Designing a minibinder for a bacterial PglD N-terminal domain-containing protein

The target is a bacterial PglD N-terminal domain-containing protein, possibly just one domain of it.

Target sequence: MDKNLLIVGAGIYAVVAFEIATDMGCFEKIGFVDDTKKSTPNGIDVVGAVKDIGELSTEYGNIVVAIGNPEVRVSLLKRIKQEFSYSIVSLLSPRAYISPSAEIMSGCIVEPMSVIHTGCVISDGGIVSAGAVINHCAHLGEGVHVDCNATVSGYSVVPSGVKVASGTVFGN

Starting binder sequence: GPRIYTEEEARENGSPWYRAYQETVREVYRSFREEGRSKSPVPVEKVFFSDLSFEEQLEVGRRYQERMEAQQ

Structure prediction before any mutation:
């Protein structure tokens, strides 16, 4: 049970999360819930809808939300924290560099080849996509998404829910 | 590896960098409350960044960056 992960969402980003979780090597069973999709794009059947999360907590001890919309993602994370006993995990790709002094809150997804430097703070539901660089002492608010090959400059604070577009720089 | 915390745990156990950031959060929030511009009922000593309005969050960013750059 405490080695079973439930992923909320069954779109393409849920497959990205699944691959990271698989690479971490610490989960024995990974299931998906979604309100509309019957399976992931790569053919894995969902195990229920979002309404079934309470019942599924007897089988899955760990949960993450792999939905791109930051308001939906953060809202679900807050509801899960308030209503259920899941461990809300962060998925940290083994192929990312993450400074030992970085502080990563719950429900984050850190993709391969990303860099999180010294003293960074990544708040609940943060997404740091492939090739993104979070420079020293930067802070990401809740549900921030730093997209592929984007940079957050040192000492910058990114407001909650902001998406830093691919290939751009936030801050300076 | 990195430290994985809730916000409550980070308040109590966070790094010096987190604490400087959180102090800036409290300063901005206090200022907005004194000016009657804050919408949140949360006490200053318990406020987190996520309790702040977008405008307050932008001001935290400005003050935190200025503070940290002045120390270089």
């Amino acid at each position: 049970m405490d080695k079973n992960l439930l992923i909320v969402g069954a779109g393409i980003y849920a497959v990205v999360a699944f691959e990271i979780a698989t690479d971490m090597g610490c989960f024995e069973k990974i299931g998906f819930v979604d309100d509309t999709k019957k399976s992931t794009p790569n053919g894995i059947d969902v195990v229920g809808a979002v309404k079934d999360i309470g019942e599924l907590s007897t089988e899955y001890g760990n949960i993450v939300v792999a939905i791109g919309n930051p308001e939906v993602r953060v809202s679900l994370l807050k509801r899960i924290k308030q209503e259920f006993s899941y461990s809300i995990v962060s998925l940290l790709s083994p192929r990312a560099y993450i400074s030992p002094s970085a502080e990563i809150m719950s429900g984050c997804i850190v993709e391969p080849m990303s860099v999180i430097h010294t003293g960074c703070v990544i708040s609940d539901g943060g997404i740091v996509s492939a090739g993104a660089v979070i420079n020293h002492c930067a802070h990401l608010g809740e549900g921030v998404h730093v997209d592929c090959n984007a940079t957050v400059s040192g000492y910058s604070v990114v407001p909650s829910g902001v998406k830093v577009a691919s290939g751009t720089v936030f801050g300076n | 590896g990195p430290r994985i915390y809730t916000e409550e745990e980070a308040r109590e156990n966070g790094s010096p960098w987190y604490r400087a950031y959180q102090e800036t959060v409290r300063e901005v929030y206090r200022s907005f409350r004194e000016e009657g511009r804050s919408k949140s009922p949360v006490p200053v000593e318990k406020v987190f960044f996520s309790d702040l309005s977008f405008e307050e969050q932008l001001e935290v960013g400005r003050r935190y960056q200025e503070r940290m750059e002045a120390q270089q």

No experiment stands behind the structures or binding outcomes described here; all are computed predictions.

1. With the starting binder as the baseline, what follows from changing I to V at position 4? Result: The ranking is about the same, and the baseline stays. In the binder's opening loop, I4 rests against target L92, whereas the shorter valine only grazes target S90, L92, I104 and M105. Close contact with L92 therefore seems dispensable.

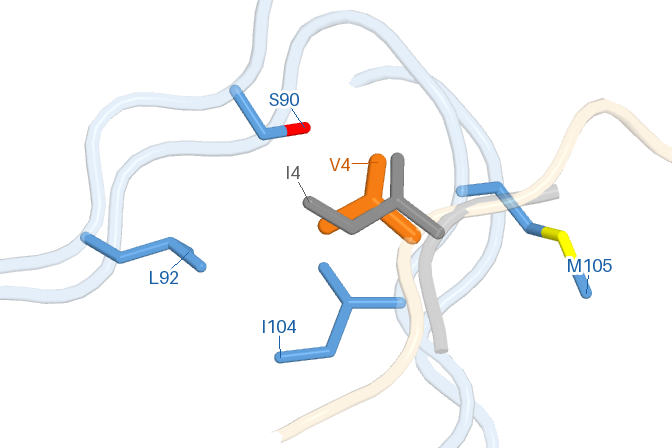
I to V at binder position 4, with the old side chain gray, the new one orange, and target S90, L92, I104 and M105 blue. Here and below, any dashes link polar atoms that lie close in one sampled model; the description keeps to bonds found in a majority of the models.

2. How does the binder fare with Y to I at position 21, in helix 2? Result: It ranks better and becomes the baseline. Both side chains lie against target H139, while binder Y64 loses its hydrogen bond and packing with that histidine. The contacts do not explain the gain, though a smaller, nonaromatic residue may fit more easily.

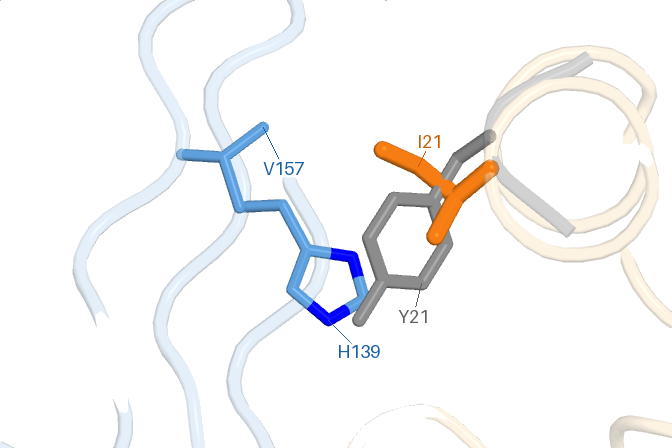
Y to I at binder position 21, beside target H139 and V157.

3. What is the effect of S to Q at position 15, in the loop before helix 2? Result: By the model, binding is less likely, so serine stays. Glutamine keeps the backbone hydrogen bond to target E103 but replaces serine's side-chain bond with simple packing. This loop may need a small polar residue, and new contacts from binder I4 and F49 do not compensate.

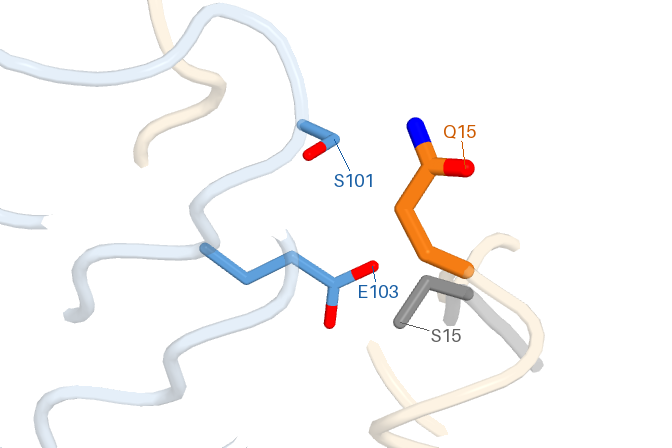
S to Q at binder position 15, with target S101 and E103.

4. What about G to A at position 14, in the same loop? Result: The design ranks worse and is set aside. Either residue only brushes target E103, so the contacts offer no explanation. Glycine may allow a backbone turn that alanine strains.

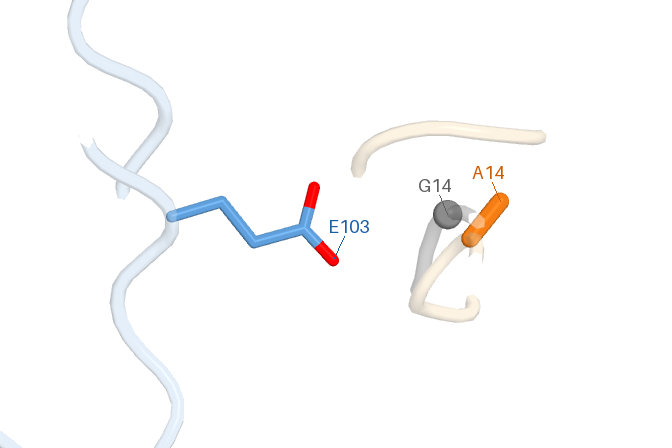
G to A at binder position 14, near target E103.

5. What happens with G to M at position 1, Y to N at position 5, T to H at position 6 and I to Q at position 21? Result: This combination ranks far worse, and the baseline holds. The model cannot place it reliably on the target. In the baseline, binder Y5 lies against target E103 and pairs with the backbone of target I104, binder I21 meets target H139, and binder G1 and T6 make only glancing contact. No single change can be blamed.

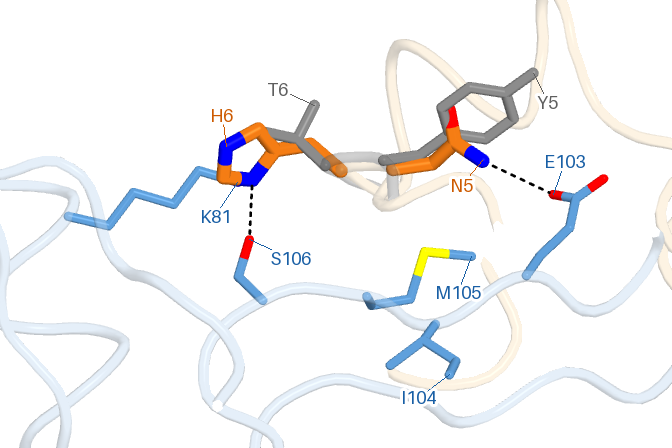
Y to N at binder position 5 and T to H at position 6, with target K81 and E103 through S106.

6. How does S to D at position 50, in the loop before helix 3, affect the design? Result: The model finds it far less likely to bind, and serine is retained. Binder S50 sits against target E142, so aspartate brings two negative charges together. That repulsion probably outweighs a new hydrogen bond to target S160.

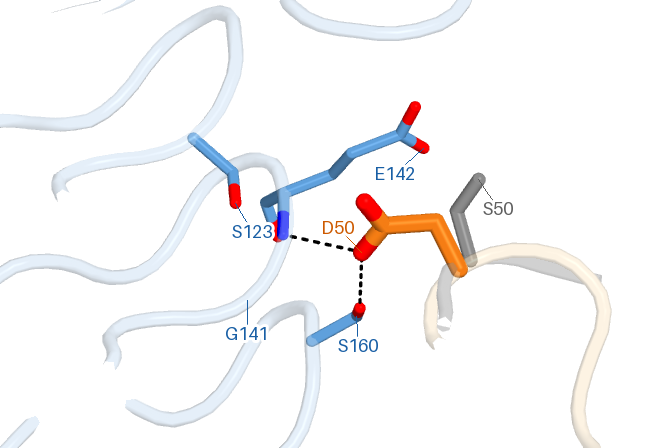
S to D at binder position 50, with target S123, G141, E142 and S160.

7. Where does Y to R at position 5 leave the binder? Result: It ranks better, giving a new baseline. Arginine preserves the backbone pairing with target I104, forms a salt bridge with target E103 and lies along target M105. Binder R3 also gains a salt bridge to E103, although binder S15 loses its side-chain bond there. Binder E7 now meets M105 and no longer sits close to the like-charged target E142. A long, positive side chain plausibly suits neighboring acidic and nonpolar residues.

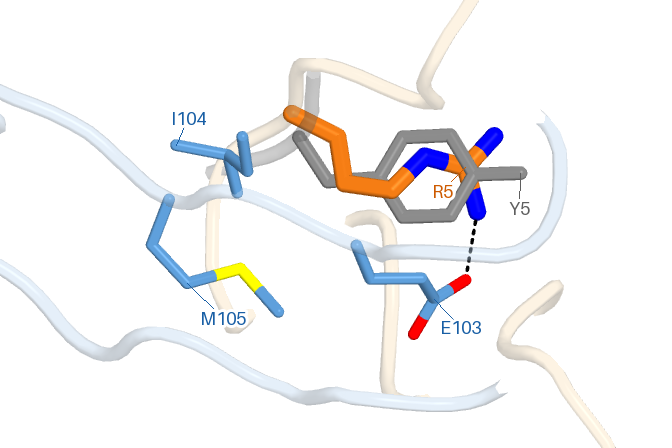
Y to R at binder position 5, beside target E103, I104 and M105.

8. What comes of P to N at position 2, T to V at position 6, F to T at position 49 and G to K at position 61? Result: The design ranks far worse, and none of these changes is kept. No dependable arrangement of the complex emerges. Beforehand, binder P2 rests on target I98 and I104, and binder F49 covers target G141, V157 and P159. Lost nonpolar contact or crowding by lysine near V157 could be responsible, but this step cannot separate the causes.

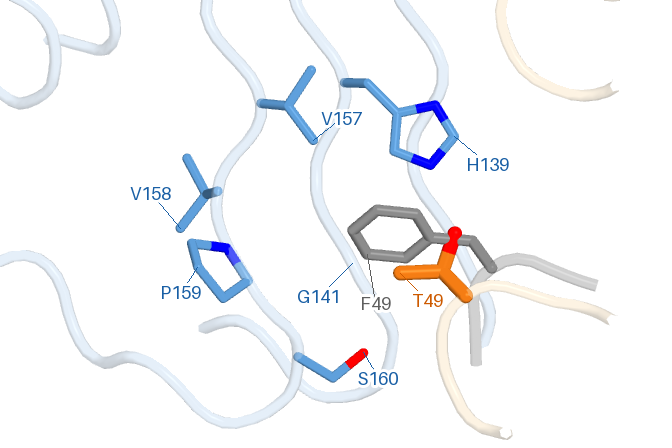
F to T at binder position 49, overlaid on the earlier design's pose, with target H139, G141 and V157 through S160.

9. What does Q to N at position 57, in helix 3, do? Result: Binding becomes far less likely by the model, so glutamine stays. Binder Q57 hydrogen-bonds to the backbone and side chain of target S160, while the variant has no trustworthy placement. Asparagine carries the same amide on a chain one carbon shorter, which suggests that reach matters.

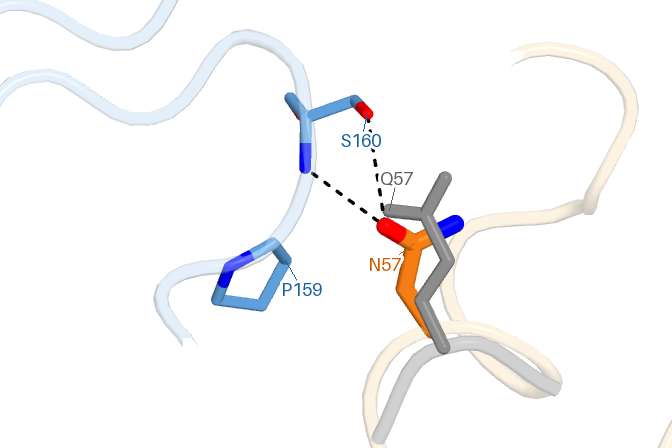
Q to N at binder position 57, with target P159 and S160.

10. How does I to K at position 21 compare with the baseline? Result: The two rank about equally, and isoleucine remains. Lysine still lies against target H139, perhaps using its hydrocarbon stem much as isoleucine uses its side chain. Elsewhere, binder E7 and S15 gain hydrogen bonds while binder R3 loses its salt bridge.

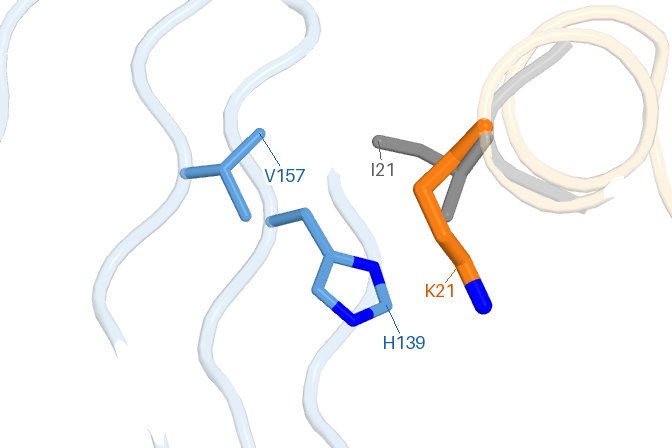
I to K at binder position 21, beside target H139 and V157.

11. What is the outcome of F to Q at position 49? Result: The ranking hardly moves, and the baseline keeps phenylalanine. This loop residue exchanges packing against target G141, V157 and P159 for hydrogen bonds to target H139 and the backbone of target V158. Binder S50 also gains a hydrogen bond to target E142. Polar contacts apparently can stand in for the ring.

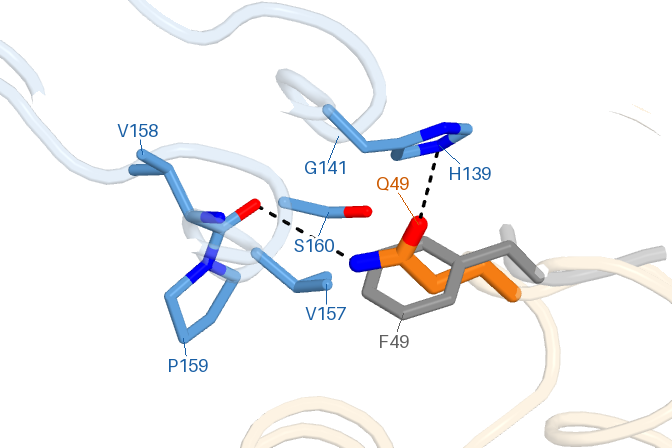
F to Q at binder position 49, with target H139, G141 and V157 through S160.

12. How does the design respond to I to L at position 4, I to K at position 21, S to E at position 31 and Q to R at position 65? Result: It is more likely to bind by the model, and all four changes enter the baseline. In helix 3, binder Q65 only skims target Y155, whereas R65 lies against it and hydrogen-bonds to target S156 and the backbone of target G171. Binder position 4 shifts from target L92 to I104, K21 keeps the contact with target H139, and position 31 has no consistent partner before or after. Arginine is a plausible contributor, but its effect is not isolated.

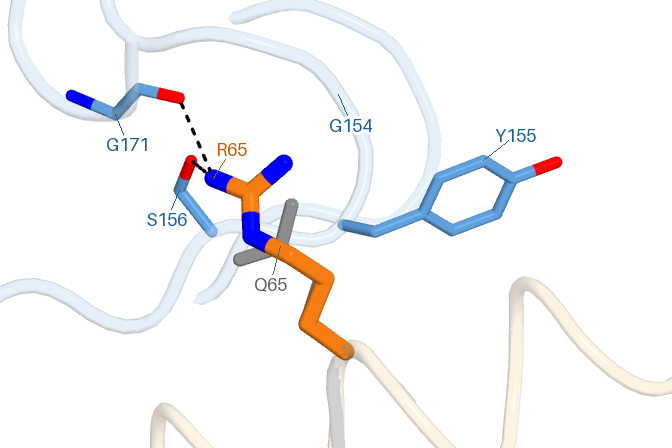
Q to R at binder position 65, with target G154, Y155, S156 and G171.

13. What follows from K to F at position 21? Result: The variant ranks worse, so lysine stays. Phenylalanine reaches target V157 as well as H139, but binder R5 loses packing against target E103 and M105, and binder E7 loses its bond to target S123. Together with step 2, this suggests that an aromatic ring here makes the binder sit less well.

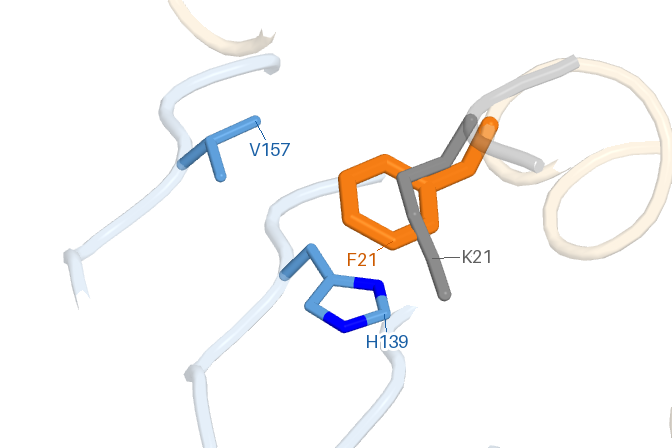
K to F at binder position 21, beside target H139 and V157.

14. What about A to K at position 10, in helix 1? Result: It ranks far worse and is dropped. Both residues contact target M105, but binder P2 loses its packing with target A102, and binder R3 loses its backbone bond to A102 and its packing with target E103. The larger side chain may pry the opening loop away.

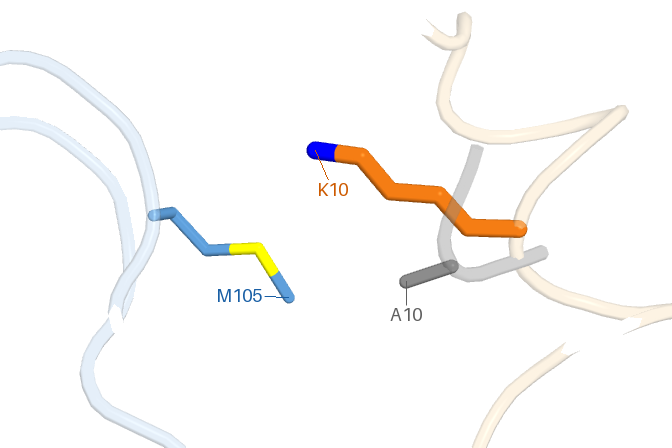
A to K at binder position 10, next to target M105.

15. What happens with E to S at position 7, Y to F at position 18, F to V at position 49 and Y to H at position 64? Result: By the model, this design is far less likely to bind, and the baseline stands. Binder position 7 escapes the like charge of target D124 but loses its bond to target S123. Position 18 trades target M105 for H139, and position 49 leaves target G141, V157 and P159 for H139. Binder H64 retains only packing with target Y155, giving up tyrosine's hydrogen bonds to target H139 and the C137 backbone. Any of these losses could contribute.

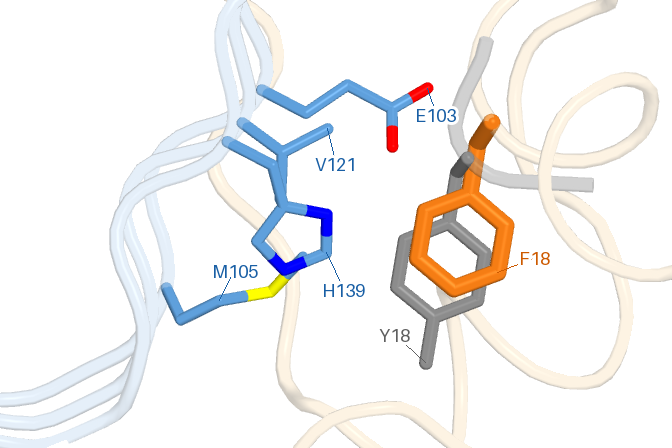
Y to F at binder position 18, with target E103, M105, V121 and H139.

16. How does L to Y at position 4 fare? Result: The ranking is worse, and leucine is kept. Tyrosine rests on target S90 instead of I104, and binder P2, E7 and A10 lose contacts with target A102, S123 and M105, respectively. The ring may be too bulky for leucine's site, displacing its neighbors.

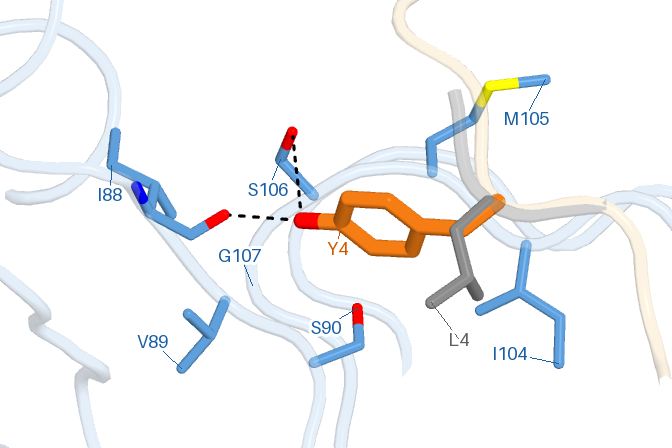
L to Y at binder position 4, with target I88 through S90 and I104 through G107.

17. What is the effect of S to K at position 15? Result: It ranks far worse, leaving the baseline unchanged. Binder S15 nestles against target E103 with backbone and side-chain hydrogen bonds, while the lysine variant cannot be positioned with confidence. Lysine's charge would complement glutamate, so this step and step 3 suggest that small size matters more here than charge.

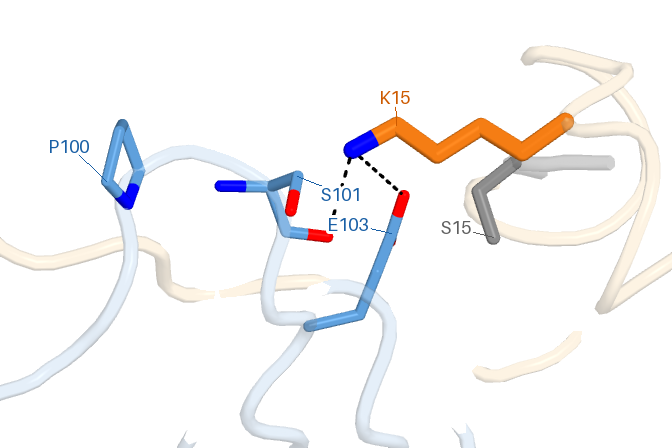
S to K at binder position 15, with target P100, S101 and E103.

The best design overall comes from step 12. It ranks far better than the start, has a confidently predicted interface, and carries the new residues L4, R5, K21, E31 and R65.

Final binder sequence: GPRLRTEEEARENGSPWYRAKQETVREVYREFREEGRSKSPVPVEKVFFSDLSFEEQLEVGRRYRERMEAQQ

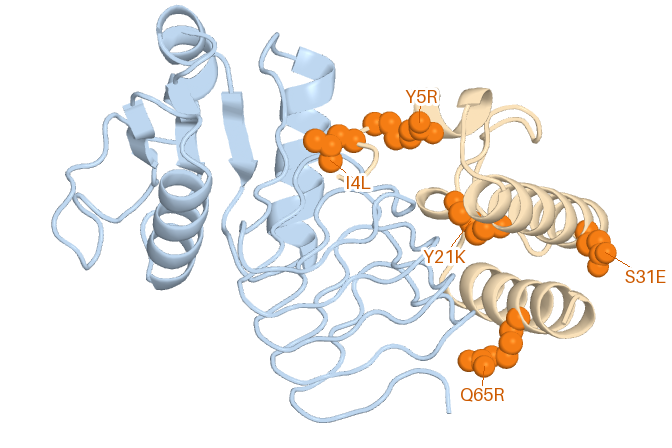
The final complex, with the target pale blue, the binder pale orange, and side chains that differ from the start as orange spheres.

The predictions favor a binder whose opening loop pairs its backbone, through R3 and R5, with target A102 and I104. Position 5 does better with arginine beside target E103, and position 4 suits an aliphatic side chain. Nearby, the model prefers small binder residues: A10 against target M105, G14 in the loop and S15 at target E103. In helix 2, binder W17 and Y18 supply aromatic packing, though neither is tested alone, and position 21 favors isoleucine or lysine against target H139.

Further along, the predictions accept phenylalanine or glutamine at binder position 49, and favor neutral S50 beside target E142 and the full reach of Q57 toward target S160. Binder Y64, R65, M68, E69 and Q72 gather around target Y155, with their individual contributions unresolved. By the model, the things to avoid are aromatic rings at binder positions 4 and 21, larger residues at 10, 14 and 15, a negative charge at 50 and a shortened amide at 57.